# Side-chain swaps in a minibinder against a Chloroflexi recombinase

The target was the resolvase/invertase-type recombinase catalytic domain-containing protein from Chloroflexi bacterium ADurb.Bin360.

Target sequence: MDELNLTGKRIAFYTRSRDLEPDFGRAMQEDGCADFVTRHGGSITQRFADVKVSGEYPHAFPGLTALEQACIAGEVDYIVVYSSDRIMRNRAQWSHLHAILDTGVEILFATENLVLQRSPETA

Starting binder: MSEEELEDFYVDVKTLDGESQRYALSDGIYLAAQRLFFEANGLPMPDDPDERTEAISRKYRREMAKMSVRERLRRRKNAQ

All structures and binding outcomes below are computed predictions, with no affinity measurements behind them.

## 1. F9Y + Y60T

This variant was predicted to bind worse than the starting design. In a binder loop, Tyr9 kept most of the phenylalanine's packing and hydrogen-bonded to the backbone of target Asp102. In binder helix 3, the shorter Thr60 lost the tyrosine's hydrogen bonds to target Gly32 and Arg39 and its packing against Ala110 and Thr111, the likelier cost.

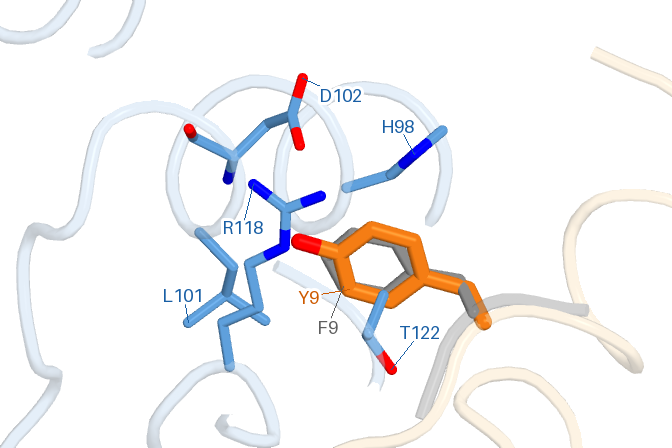
F9Y beside target His98, Leu101, Asp102, Arg118 and Thr122, with the old side chain gray, the new one orange and target residues blue. In every panel, a dashed line is a polar contact in that particular model; the text follows the consensus of the predictions, so the two can differ.

## 2. V11F + L16F

The predicted effect was negative. In binder strand 1, Phe11 still lay against target Leu116 but lost a backbone hydrogen bond to Ser119. In the following loop, Phe16 added contacts with target Leu108, Leu114 and Val115. The bulky rings may have disturbed the pairing of binder and target strands.

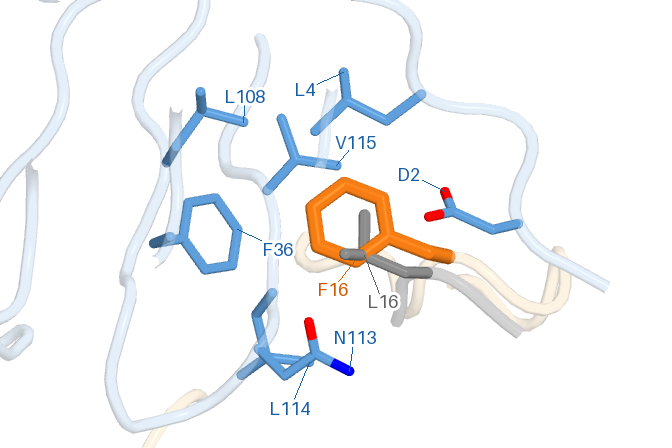
L16F with target Leu4, Phe36, Leu108, Asn113, Leu114 and Val115.

## 3. A33Y + T53K

These swaps were predicted to diminish binding. Tyr33, in binder helix 2, took over target Ser84, Asp85 and Met88 from binder Tyr30, and the pose shifted, suggesting crowding. In helix 3, Lys53 gave up the threonine's packing on target Phe24 and hydrogen bond to Asp85.

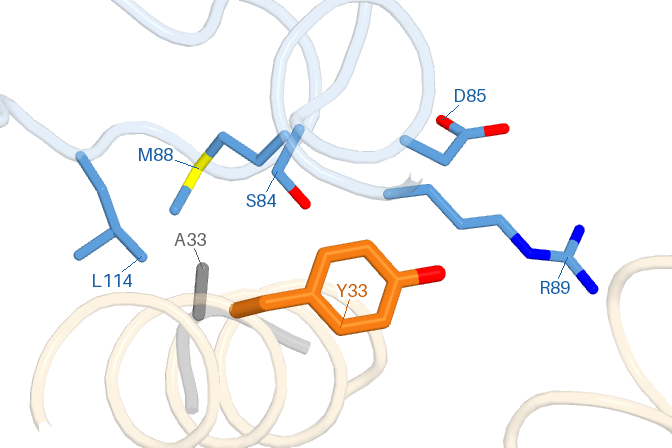
A33Y near target Ser84, Asp85 and Met88.

## 4. I29G + Y30F

Predicted binding was essentially unchanged, and neither swap was kept. Gly29 only grazed target Met88, where isoleucine had packed. Phe30 retained the tyrosine's contacts with target Ser84, Asp85, Met88 and Arg89, suggesting that the ring mattered more than the hydroxyl.

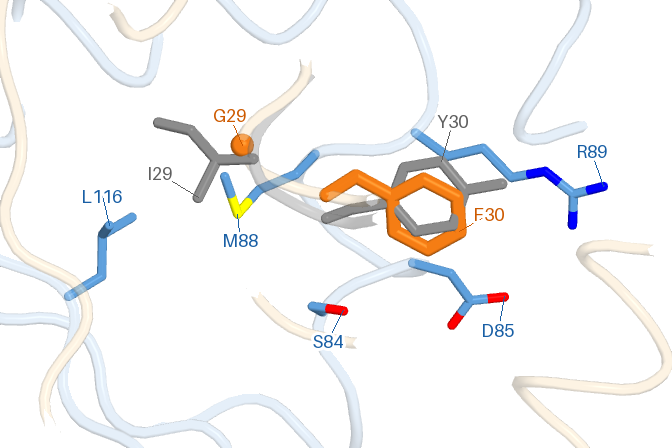
Y30F and I29G near target Ser84, Asp85, Met88 and Arg89.

## 5. R22Q + A33L

The variant was predicted to bind about as well as the running best and was not adopted. In binder strand 2, Gln22 preserved the arginine's hydrogen bond to target Ser119. Leu33 reached hydrophobic target Met88, Phe109 and Leu114, but the loss of binder Glu3's salt bridge to target Arg91 may have offset this.

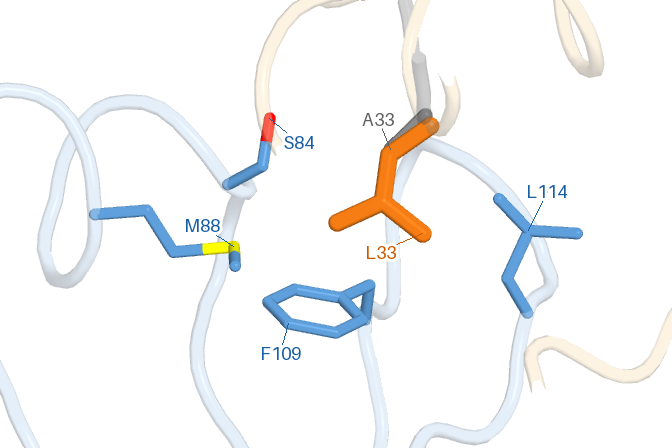
A33L with target Met88, Phe109 and Leu114.

## 6. E3K + A33S

The pair had a negative predicted effect. Lys3, in binder helix 1, replaced a salt bridge with a like charge near target Arg91. Ser33, like alanine, made only marginal contact, offering little in compensation.

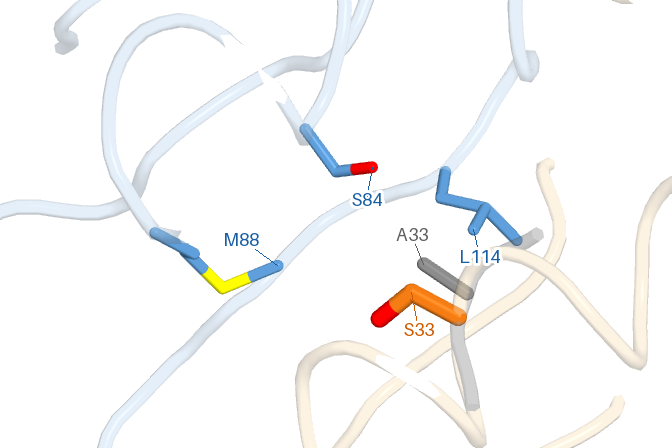
A33S near target Ser84, Met88 and Leu114.

## 7. L16R + L25D + M64F

This combination was predicted to bind far worse. No reliable complex emerged, so new contacts could not be assigned. Binder Leu16 had rested on target Leu4 and Phe36, Leu25 on target His98, and Met64 on target Asp35 and Arg39. Charging the leucine sites was plausibly costly, although no swap was isolated.

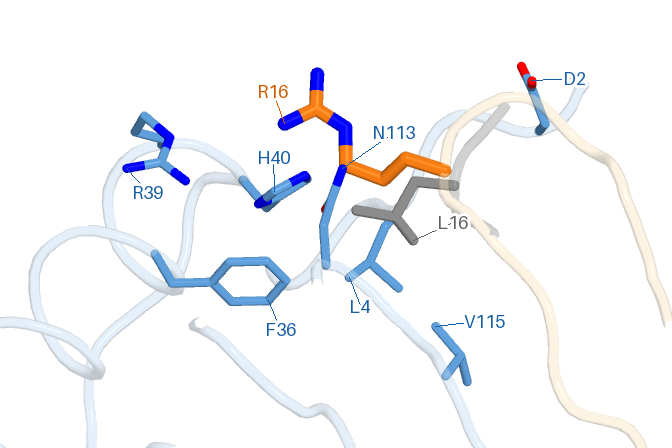
L16R near target Leu4, Phe36 and Asn113.

## 8. K14F + R61K

Binding was predicted to diminish. In binder strand 1, Phe14 kept the backbone hydrogen bond to target Val115 and added packing on Gln117. In helix 3, Lys61 lay against target Met28, whereas arginine had only brushed Tyr82. These contacts did not explain the decline.

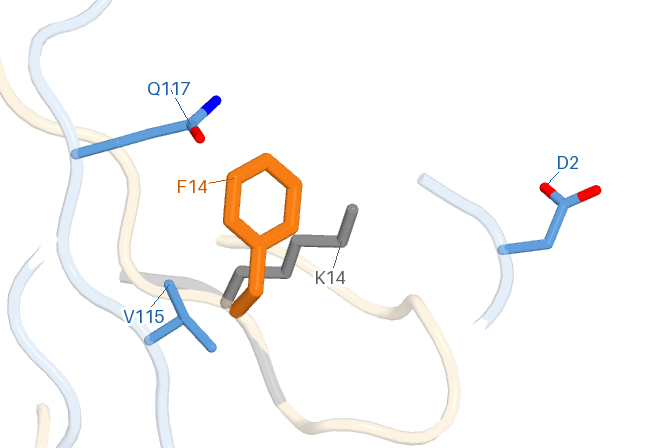
K14F with target Val115 and Gln117.

## 9. P44E + Y60L

The variant was predicted to bind worse. Binder loop position 44 had no lasting target contact with either residue. Leu60 touched only target Ser83, abandoning the tyrosine's packing and hydrogen bonds, and the pose shifted. Together with the threonine variant, this suggested a need for tyrosine's reach or ring.

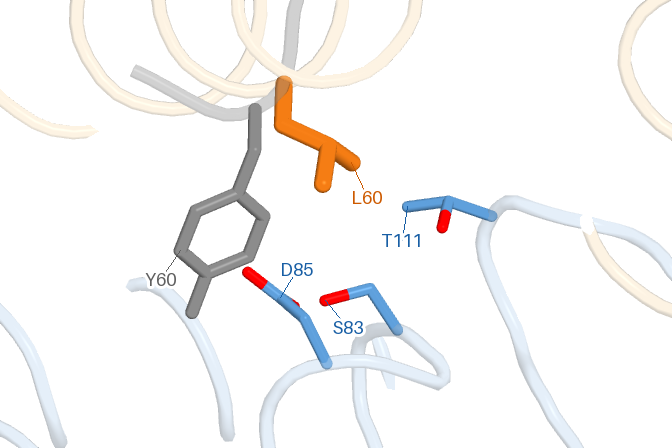
Y60L near target Ser83, Asp85 and Thr111, with the old binder laid onto the new pose.

## 10. A33I + R75Q

These swaps were predicted to boost binding, and the variant became the running best. Where alanine had hardly reached the target, Ile33 packed against target Met88, Phe109, Glu112 and Leu114. Position 75, in binder helix 4, stayed off the interface, making the isoleucine the likelier contributor. Its branched shape may have suited this largely nonpolar patch, though leucine's earlier advantage, if any, had not shown.

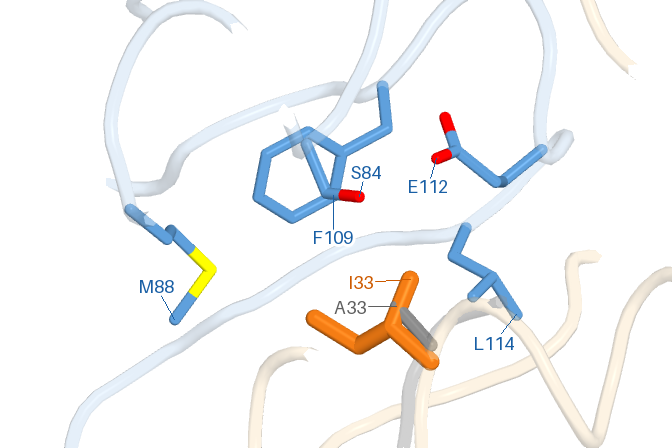
A33I with target Met88, Phe109, Glu112 and Leu114.

## 11. S26A + S57L

The predicted effect was positive, and both swaps were carried forward. Loop residue Ala26 remained peripheral, near target Trp94. In helix 3, Leu57 traded the serine's hydrogen bond to target Tyr82 for broader packing on Asp23, Phe24, Tyr82 and Thr111, plausibly a good match for those aromatic rings. Binder Ile29 also reached target Trp94, and binder Arg61 formed a salt bridge with target Asp23.

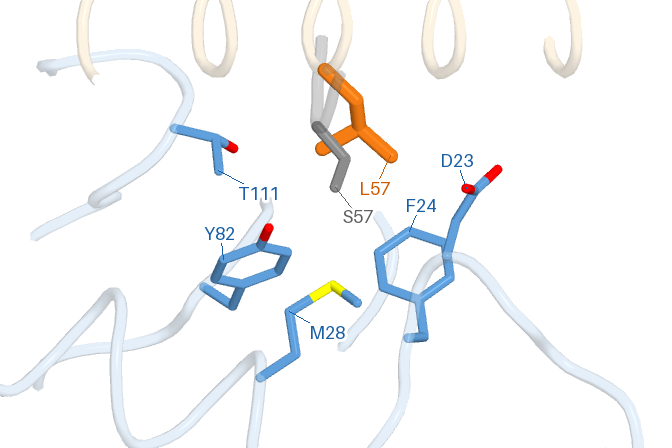
S57L with target Asp23, Phe24, Tyr82 and Thr111.

## 12. Y10W + Q34H

The variant was predicted to bind far worse than the running best. It gave no dependable pose. Binder Tyr10 had hydrogen-bonded through its backbone to target Ser119, while Gln34, in helix 2, had only skimmed target Ser84. Neither contact explained so large a drop.

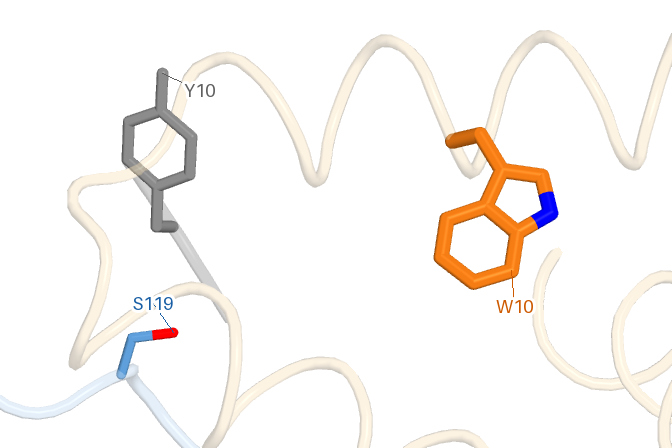
Y10W near target Ser119, with the variant laid onto the earlier design's pose.

## 13. Y10W + L36F + V69P

This variant was predicted to bind better and became the running best. Trp10 kept the backbone bonds to target Ser119, Phe36 in helix 2 packed on target Leu114 as leucine had, and position 69 in helix 4 remained away from the target. The contacts left the gain unexplained. Tryptophan's acceptance here cast suspicion on Q34H in the preceding variant.

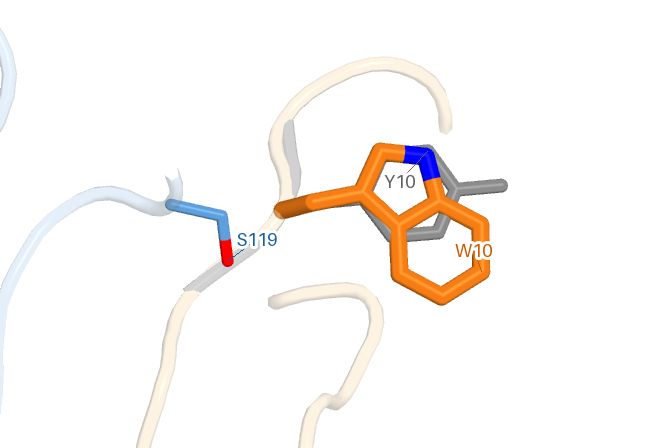
Y10W beside target Ser119.

## 14. I29S + Y30A

The swaps were predicted to diminish binding. Ser29 kept target Trp94 but lost Met88. Ala30 lost target Met88, Arg89 and the hydrogen bond that tyrosine by now made to Asp85. Shrinking both side chains probably left this patch poorly covered.

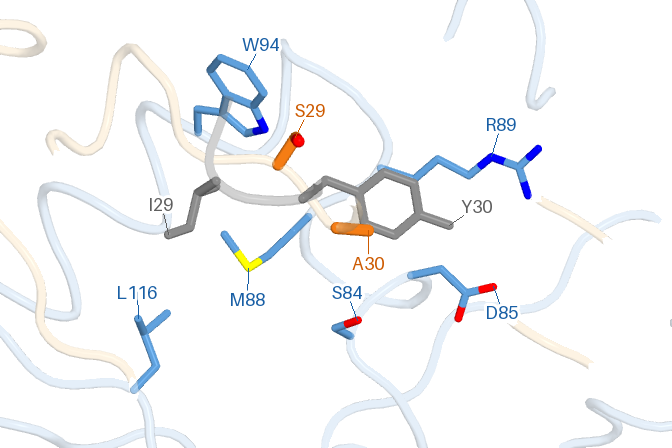
Y30A and I29S near target Ser84, Asp85, Met88, Arg89 and Trp94.

## 15. K14R + I29S

The predicted effect was negative. Arg14 kept the backbone bond to target Val115 and added packing there, a salt bridge to Glu106 and a hydrogen bond to Gln117. Ser29 lost its hold on target Met88 and Trp94. Glycine had been tolerated here earlier, so any cost may have depended on the Trp94 contact acquired since.

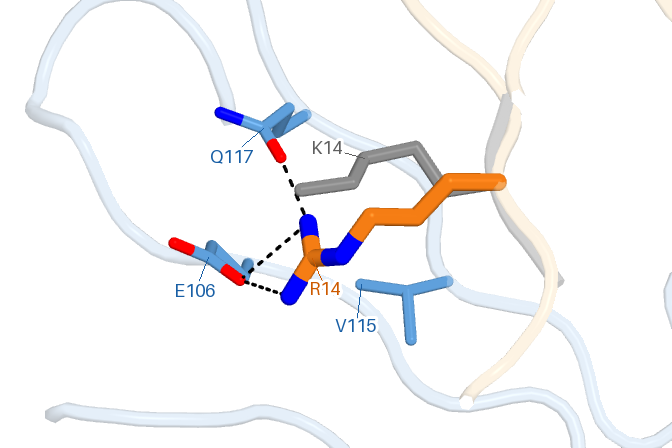
K14R with target Glu106, Val115 and Gln117.

## 16. K14R + Y23L

No appreciable change in binding was predicted, and the running best stood. Arg14 made the same added contacts, while position 23 in binder strand 2 stayed clear of the target. The salt bridge thus brought no evident benefit, and I29S became the likelier liability in the preceding variant.

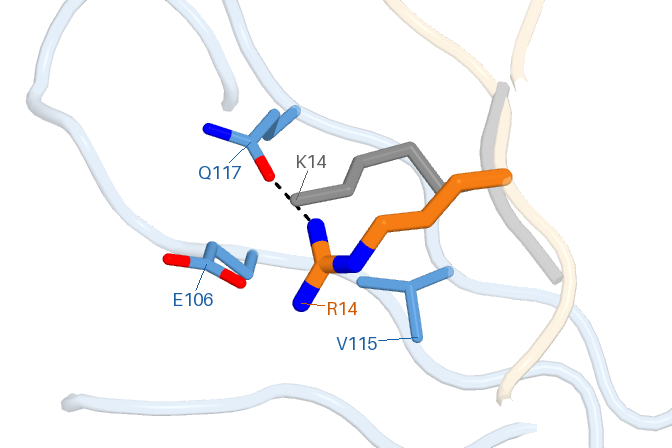
K14R beside target Glu106, Val115 and Gln117.

## 17. K14R + Y30A + Q75R

This combination was predicted to bind worse. Arg14 again bridged to target Glu106, and the restored Arg75 made no stable target contact. Ala30 retained only target Met88, losing Ser84, Asp85 and Arg89, which pointed to the missing ring as the probable cause.

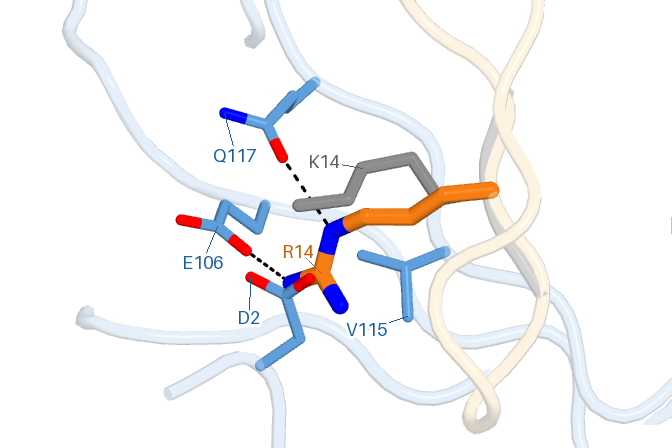
K14R near target Asp2, Glu106, Val115 and Gln117.

## 18. K14R + I29S + Y30A

Predicted binding diminished, and the swaps were discarded. Arg14 repeated its polar contacts, but Ser29 and Ala30 had only glancing contact around target Met88. The arginine apparently could not replace the packing lost from helix 2.

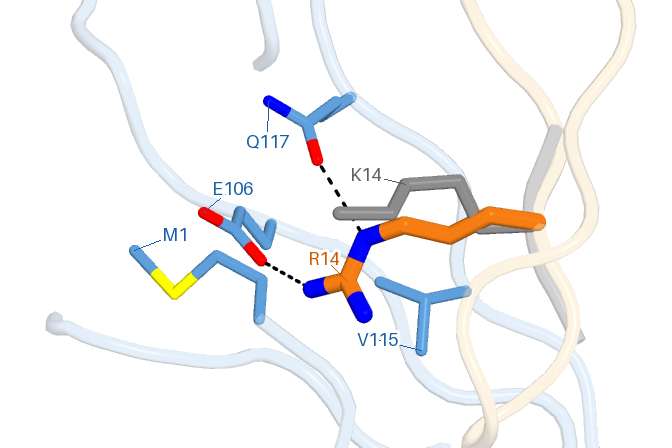
K14R near target Met1, Glu106, Val115 and Gln117.

## The best design and what the predictions favor

The overall best was variant 13, carrying Y10W + S26A + A33I + L36F + S57L + V69P + R75Q. It was predicted to bind far better than the starting design, with a confidently modelled interface.

Final binder: MSEEELEDFWVDVKTLDGESQRYALADGIYLAIQRFFFEANGLPMPDDPDERTEAILRKYRREMAKMSPRERLRQRKNAQ

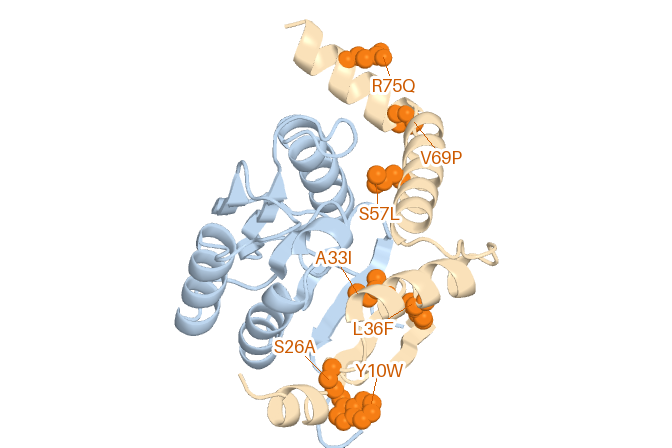
The final complex, with the target pale blue, the binder pale orange and side chains that differ from the start as orange spheres.

The predictions favored a binder strand at positions 10 to 14, paired through its backbone with target Val115, Gln117 and Ser119. Flanking it, binder Phe9 covered target His98 and Leu101, and binder Leu16 covered target Leu4 and Phe36.

In helix 2, they favored isoleucine at 33 against target Met88 and Phe109, an aromatic ring at 30 over target Ser84, Asp85, Met88 and Arg89, and probably a hydrophobic residue at 29 against target Met88 and Trp94. In helix 3, they favored leucine at 57 against target Phe24 and tyrosine at 60 against target Tyr82 and Thr111. Binder Asp50 and Arg61 supplied complementary charges for target Arg89 and Asp23.

Features to avoid, all inferred from combined swaps, were charges at binder positions 16 and 25, paired bulky rings at 11 and 16, tyrosine at 33, histidine at 34, lysine at 3 or 53, and smaller side chains at 30 or 60. Added polar contacts at position 14 brought no predicted advantage.